# Fitting a minibinder to a RelE/ParE family toxin

How does a small protein grip a surface where oily and charged groups sit side by side? The target, a type II toxin-antitoxin system RelE/ParE family toxin from Streptosporangiaceae, presents a mostly helical site with phenylalanine, methionine and tyrosine set among acidic residues and an arginine. A binder has to cover nonpolar surface while leaving polar groups either a partner or access to water.

Target sequence: MAFTIILGSKIAEEQVDSLTDSEFAALMEVYETLRLVPENGEKLKREAPDGSAIRMITHRGIEVIYHIVGHAVEVVIIRVNRFPT

Starting binder, 63 residues: HNIDWNKILIELGKLQKRYARAVGNLAPYGKDITDEMIDEELKDLSKEEVEEFRKKLRELLNQ

The predicted pose of the binder on its target:
């Protein structure tokens, strides 16, 4: 079952808009994971307002912060950060 | 006949970020996307890039 991926904030939209081609390709690889097995991301100690765990995946210089809306089969992306270099 | 636009976005976006914007703008038209619409959407890109996009999009749409 494939999850629908939603950018859940204007901040996340702006972060994605600012990515380089290489960073965007990395984001697309994260999207492959989020579509199929979003529960594989590391649970953080914080929760979304709906009580679901905030999760994180890091990949190729980006950090994707999201939570899962299981009843809607959705992944809601909250942040897309760069690693500091 | 549901088109998996997330998969199309992922595959084209891996090739070039600019292609992801084109997918978002063209997706509402579904199977009615014409080559003329593709050319107009990607008029800022080289002919080689437009051909790459068109071929990959048509492959993913299964026509």
């Amino acid at each position: 079952m494939a999850f629908t991926i939603i950018l859940g904030s204007k901040i996340a939209e702006e972060q994605v808009d600012s990515l380089t081609d290489s960073e965007f390709a990395a984001l697309m690889e994260v999207y492959e994971t989020l579509r199929l097995v979003p529960e594989n991301g590391e649970k953080l100690k914080r929760e979304a307002p709906d009580g679901s765990a905030i999760r994180m995946i890091t990949h190729r210089g980006i950090e994707v912060i999201y939570h899962i809306v299981g009843h809607a089969v959705e992944v809601v992306i909250i942040r897309v950060n760069r690693f500091p270099t | 006949h549901n088109i998996d636009w997330n998969k199309i976005l992922i595959e084209l976006g891996k090739l070039q970020k600019r292609y992801a914007r084109a997918v978002g703008n063209l997706a509402p038209y579904g199977k009615d996307i014409t080559d003329e619409m593709i050319d107009e959407e990607l008029k800022d890109l080289s002919k080689e890039e437009v051909e790459e996009f068109r071929k990959k999009l048509r492959e993913l749409l299964n026509q």

All structures and outcomes here are computed, and nothing is measured in a lab. Each mutant is made from the running best and compared with it, and its mutations carry forward only if it takes that place.

## The target's helix and the backbone leading into it

What does G13K+K17R do to the starting binder? Predicted binding is far weaker. Binder G13, in helix 1, only grazes target F24 and M28. Binder K17, in helix 2, hydrogen-bonds to the backbone of target V16, D17 and L19 and rests against D21 and F24. The mutant cannot be placed reliably. A long lysine may crowd the space over the target's helix, or arginine may fit the backbone site poorly.

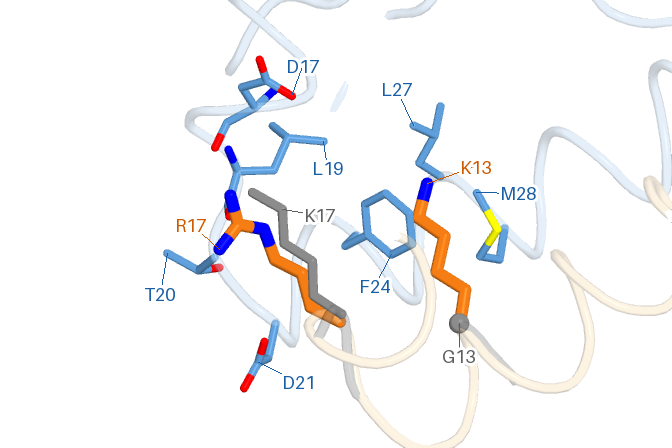
G13K+K17R overlaid on the earlier pose, with old side chains gray, new ones orange, and target residues including D17, L19, F24 and M28 blue. In every panel, a dashed line is a polar contact in that particular model; the discussion ignores those that don't recur across predictions.

How does L9M+Y19F fare? It is a better predicted binder and becomes the running best. In binder helix 1, L9 only brushes target M28 and Y31, whereas M9 packs against M28, perhaps because its flexible chain adapts more easily. Neither residue at binder position 19, in helix 2, keeps a steady target contact. Binder K17 also gains a backbone hydrogen bond with target D21. The credit cannot be divided between the two mutations.

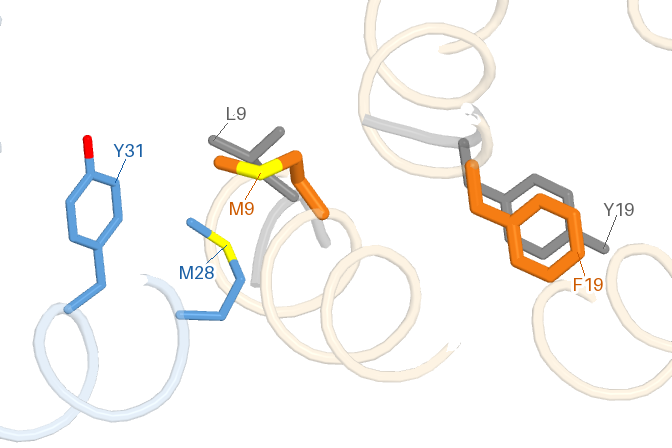
L9M+Y19F, shown with target M28 and Y31.

## The charged residues around the nonpolar patch

What follows from K7Q+E11Y, both in binder helix 1? Computed binding goes down sharply. Position 7 skims target R35 before and after. Binder E11 sits near the like charge of target E32, and tyrosine removes that repulsion but finds no lasting contact. Binder N6 gains a hydrogen bond to the backbone of target I5, while binder K17 loses its backbone bond with target D21. These shifts do not clearly explain so large a drop.

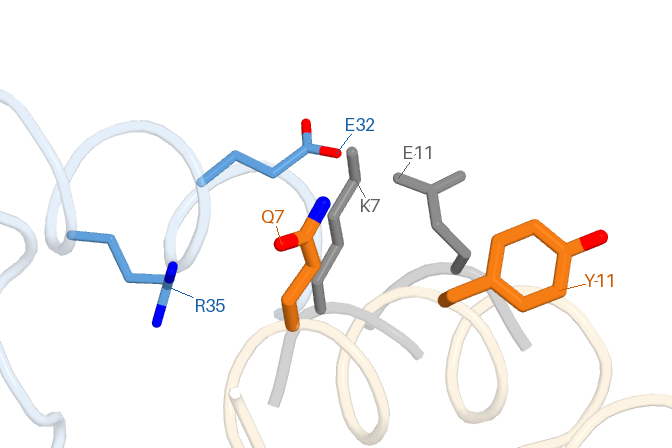
K7Q+E11Y, shown with target E32 and R35.

Where does K7R+K17L leave the design? It is a much poorer predicted binder, with no dependable bound structure. K7R preserves the charge at a position that hardly meets target R35. K17L seems the likelier cause, since a leucine side chain cannot donate the hydrogen bonds that lysine makes to the backbone of target V16, D17 and L19.

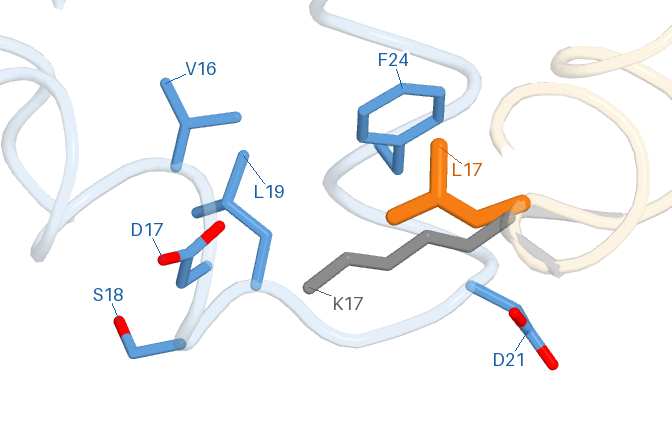
K17L overlaid on the earlier pose, near target V16, D17, L19, D21 and F24.

What is the effect of D4F+R18Q? Predicted binding is much weaker, and the mutant's position on the target is uncertain. Binder D4, in a loop, forms a salt bridge with target R35 that phenylalanine cannot make. Binder R18, in helix 2, has only a glancing contact with target D21. Losing the salt bridge is a plausible cause, though both mutations remove a charge.

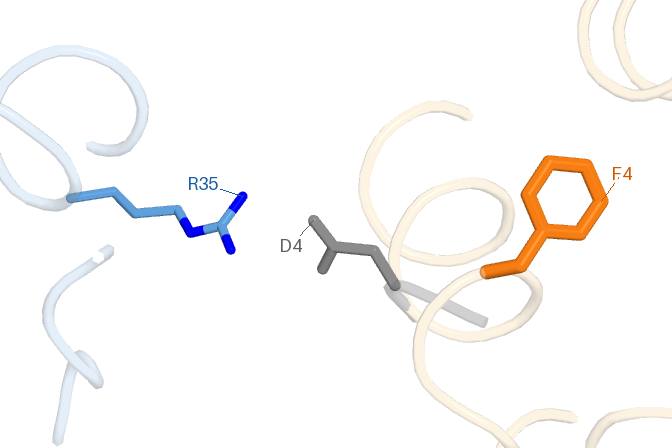
D4F overlaid on the earlier pose, beside target R35.

How does the binder respond to K14S+R18K? Computed binding goes far down, and no trustworthy complex emerges. Binder K14, in helix 1, lies against target M28 and E32 and forms a salt bridge with E32. Lysine suits this mixed surface because it has a hydrocarbon stem and a charged tip. Serine offers neither, which probably matters more than the conservative exchange at binder position 18.

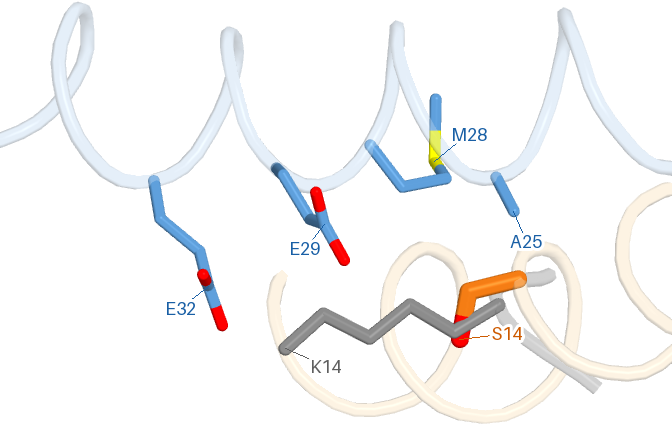
K14S overlaid on the earlier pose, with target A25, M28, E29 and E32.

And K14R+R18Q+A20S? This mutant is a far poorer predicted binder, and its docking is unresolved. Arginine keeps the charge that binder K14 offers target E32, but on a broader, flatter group. A20S adds a hydroxyl where binder helix 2 meets the ring of target F24, and R18Q removes a positive charge near target D21. Any of the three could contribute.

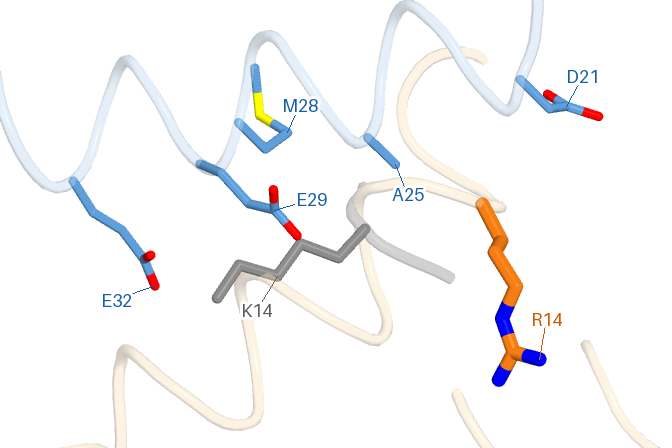
K14R overlaid on the earlier pose, with target residues including M28, E29 and E32.

What happens with K14P+A20D? Predicted binding is far weaker, with no credible placement on the target. Proline cannot keep the salt bridge to target E32 and tends to distort helices. Aspartate puts a charge where the methyl group of binder A20 touches target F24, on an already acidic surface. Either could plausibly disrupt the interface.

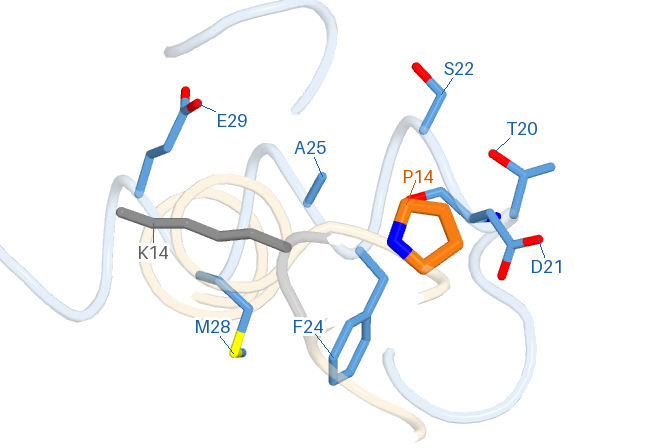
K14P overlaid on the earlier pose, with target residues including F24, A25, M28 and E29.

What comes of N6S+K7A? Computed binding goes up, and this mutant becomes the running best. Both positions lie in binder helix 1 and make only faint contact with target R35, before and after, so the contacts do not explain the gain. Alanine's preference for helices may help, as may smaller side chains beside the target's arginine.

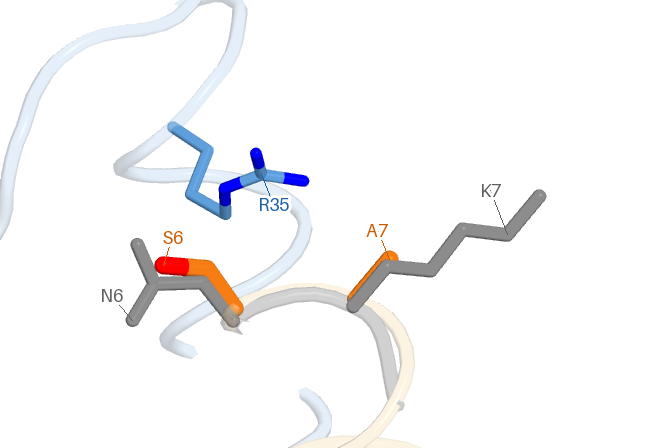
N6S+K7A, shown with target R35.

How does E11Q+Q16T+R54K compare? Predicted binding is stronger, and all three mutations join the running best. Binder Q11 hydrogen-bonds to target E32, replacing a like charge with a neutral donor of similar size. In the loop after binder helix 1, T16 packs against target D21, which Q16 scarcely reaches, while binder K17 stops packing against target D17 and D21. Binder position 54, in helix 4, has no steady target contact either way. E11Q offers the clearest chemical explanation, but it is not tested alone.

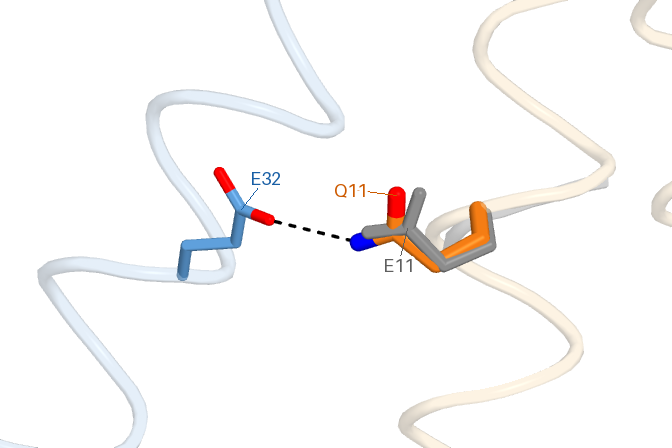
E11Q, shown with target E32.

## Binder helix 1 and its flanking loops

What does I10V+T16N do? It makes a much poorer predicted binder, whose bound arrangement is unclear. Binder I10, in helix 1, nestles among target M28, Y31, E32 and R35, and valine is one carbon smaller, so it may underfill that space. Asparagine also replaces the threonine that leans on target D21, leaving the cause ambiguous.

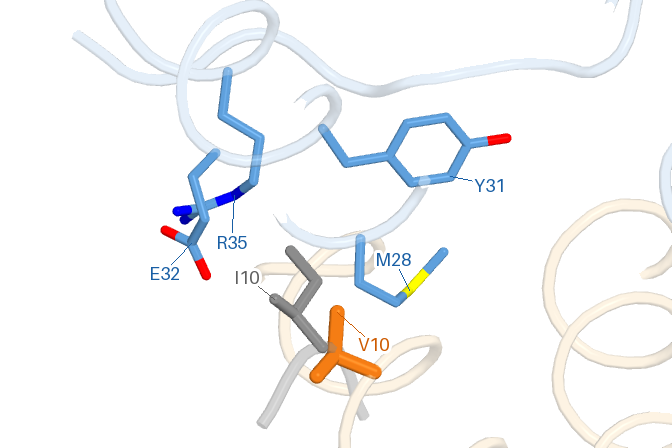
I10V, shown with target M28, Y31, E32 and R35.

What about M9Y+I10V+K17R? Computed binding goes down steeply. Binder Y9 packs against target M28, which M9 only grazes in the current running best. Binder S6 gains a hydrogen bond to target R35, and binder K14 regains packing against target M28 and E32. However, V10 loses isoleucine's contact with target R35. R17 keeps target F24 and the backbone bonds to V16 and L19, but loses the bonds with D17 and D21. The added contacts apparently do not make up for those lost.

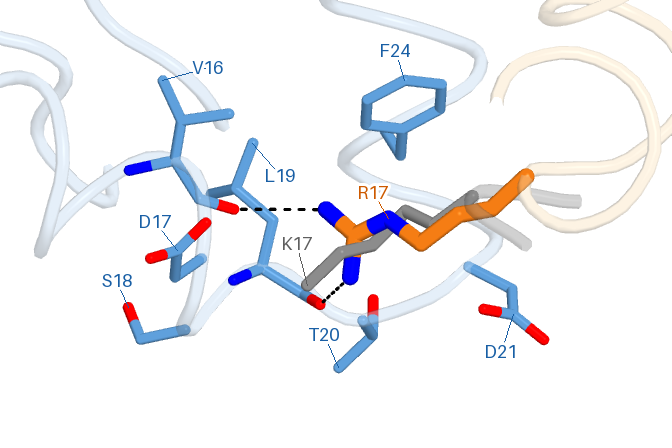
K17R, shown with target residues including V16, D17, L19, D21 and F24.

How does D4S+I10V+K14Q turn out? Predicted binding is much weaker, and the complex is too uncertain to read. The mutant removes the charges behind both salt bridges, binder D4 to target R35 and binder K14 to target E32. It also shortens binder I10, which packs against those same target residues, so several losses may be adding up.

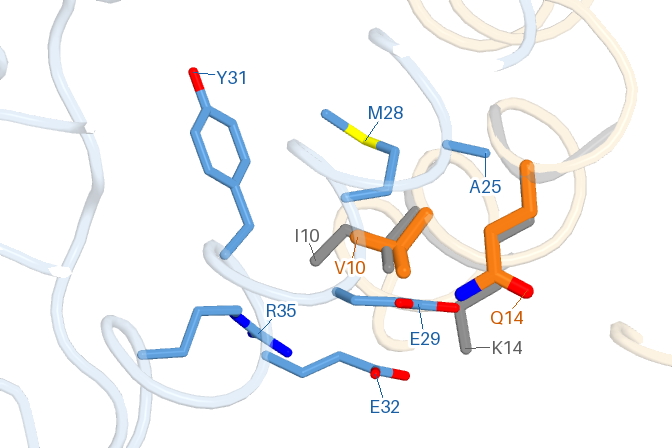
I10V+K14Q overlaid on the earlier pose, with target residues including M28, Y31, E32 and R35.

What results from S6L+T16N? The mutant is a poorer predicted binder. Where binder S6 hardly reaches target R35, leucine packs against target I5, Y31 and R35. Binder M9 adds contact with target Y31, and binder K17 with target D17 and D21. Meanwhile, binder N16 keeps only a trace of threonine's packing against target D21. That loss, or leucine's bulk, may outweigh the extra contact.

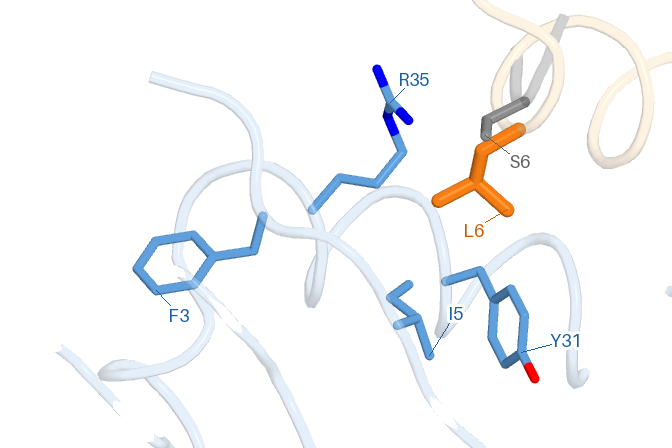
S6L, shown with target F3, I5, Y31 and R35.

Which way does I10V+T16P move the prediction? Computed binding goes far down, with no reliable binding geometry. Proline restricts the backbone and may reshape the binder loop that touches target D21. Valine again trims the side chain facing target M28, Y31, E32 and R35, and the two effects cannot be separated.

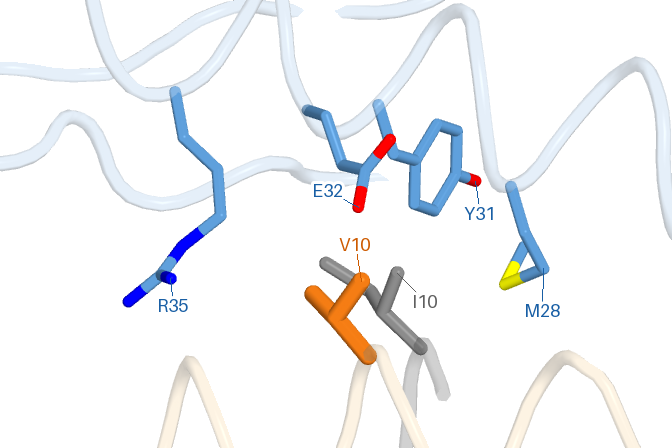
I10V overlaid on the earlier pose, with target M28, Y31, E32 and R35.

What does K14R+T16V+K17Y bring? Predicted binding is far weaker, and the mutant finds no convincing position. Arginine changes the shape of the charge offered to target E32, and valine removes threonine's hydroxyl beside target D21. Tyrosine replaces the compact ammonium group of binder K17 with a bulky neutral ring, which is unlikely to reproduce its bonds to the target's backbone.

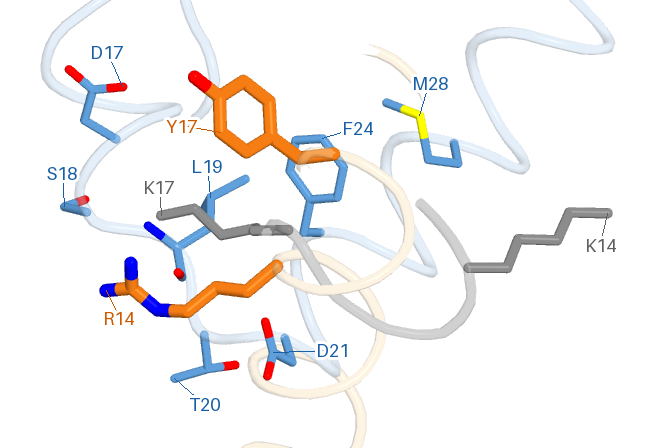
K14R+K17Y overlaid on the earlier pose, with target residues including D17, L19, D21, F24 and M28.

How does D4E+I10V perform? It is a far poorer predicted binder. Binder E4 keeps the salt bridge with target R35. Binder V10 still packs against target M28, Y31 and E32, but again loses R35. This suggests that isoleucine's extra carbon matters, although the longer glutamate could carry a cost of its own.

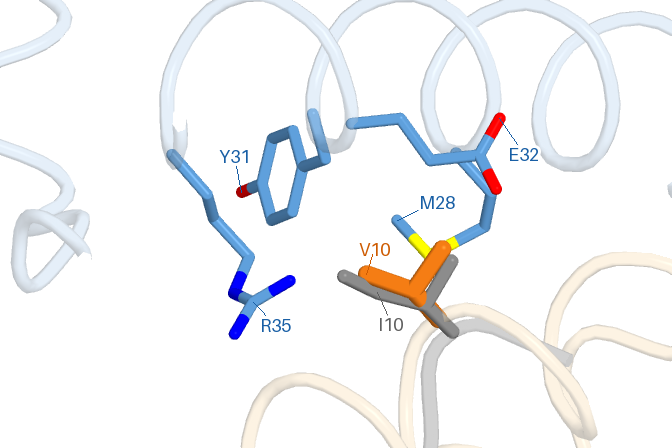
I10V, shown beside target M28, Y31, E32 and R35.

## The interface as a whole

The best design overall carries N6S+K7A+L9M+E11Q+Q16T+Y19F+R54K. Its predicted binding is far stronger than that of the start, and its interface is modelled with confidence.

Final sequence: HNIDWSAIMIQLGKLTKRFARAVGNLAPYGKDITDEMIDEELKDLSKEEVEEFKKKLRELLNQ

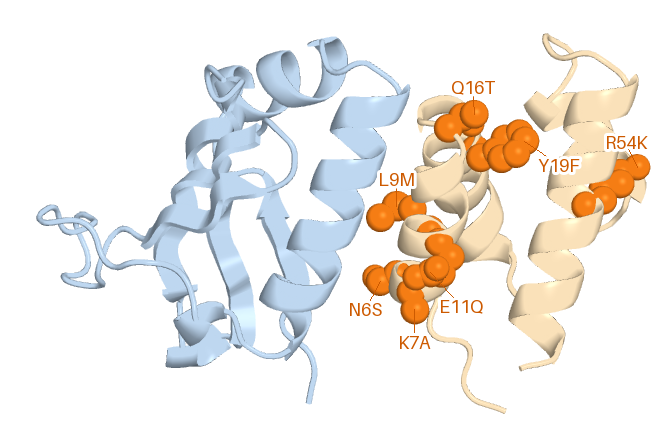
The whole final complex, with the target pale blue, the binder pale orange, and side chains that differ from the start as orange spheres.

Because the mutations come in groups, the preferences at individual positions are inferences. The predictions favor isoleucine at binder position 10, spanning target M28, Y31, E32 and R35, and lysine at 17, bonding to the backbone of target V16, D17 and L19. They also favor salt bridges from binder D4 to target R35 and from binder K14 to target E32, with a small nonpolar A20 against target F24. Every mutant that alters one of these five binder residues has far weaker predicted binding.

Around that core, the predictions favor a neutral hydrogen-bond donor at binder position 11 facing target E32, threonine at 16 against target D21, methionine at 9 near target M28, and small residues at 6 and 7. They argue against proline at 14 or 16, polar groups at 20, and adding bulk merely to gain contact. Even the conservative mutations I10V, K14R and K17R appear only in much poorer predicted binders, suggesting that this site needs a particular reach and shape as well as matching charge.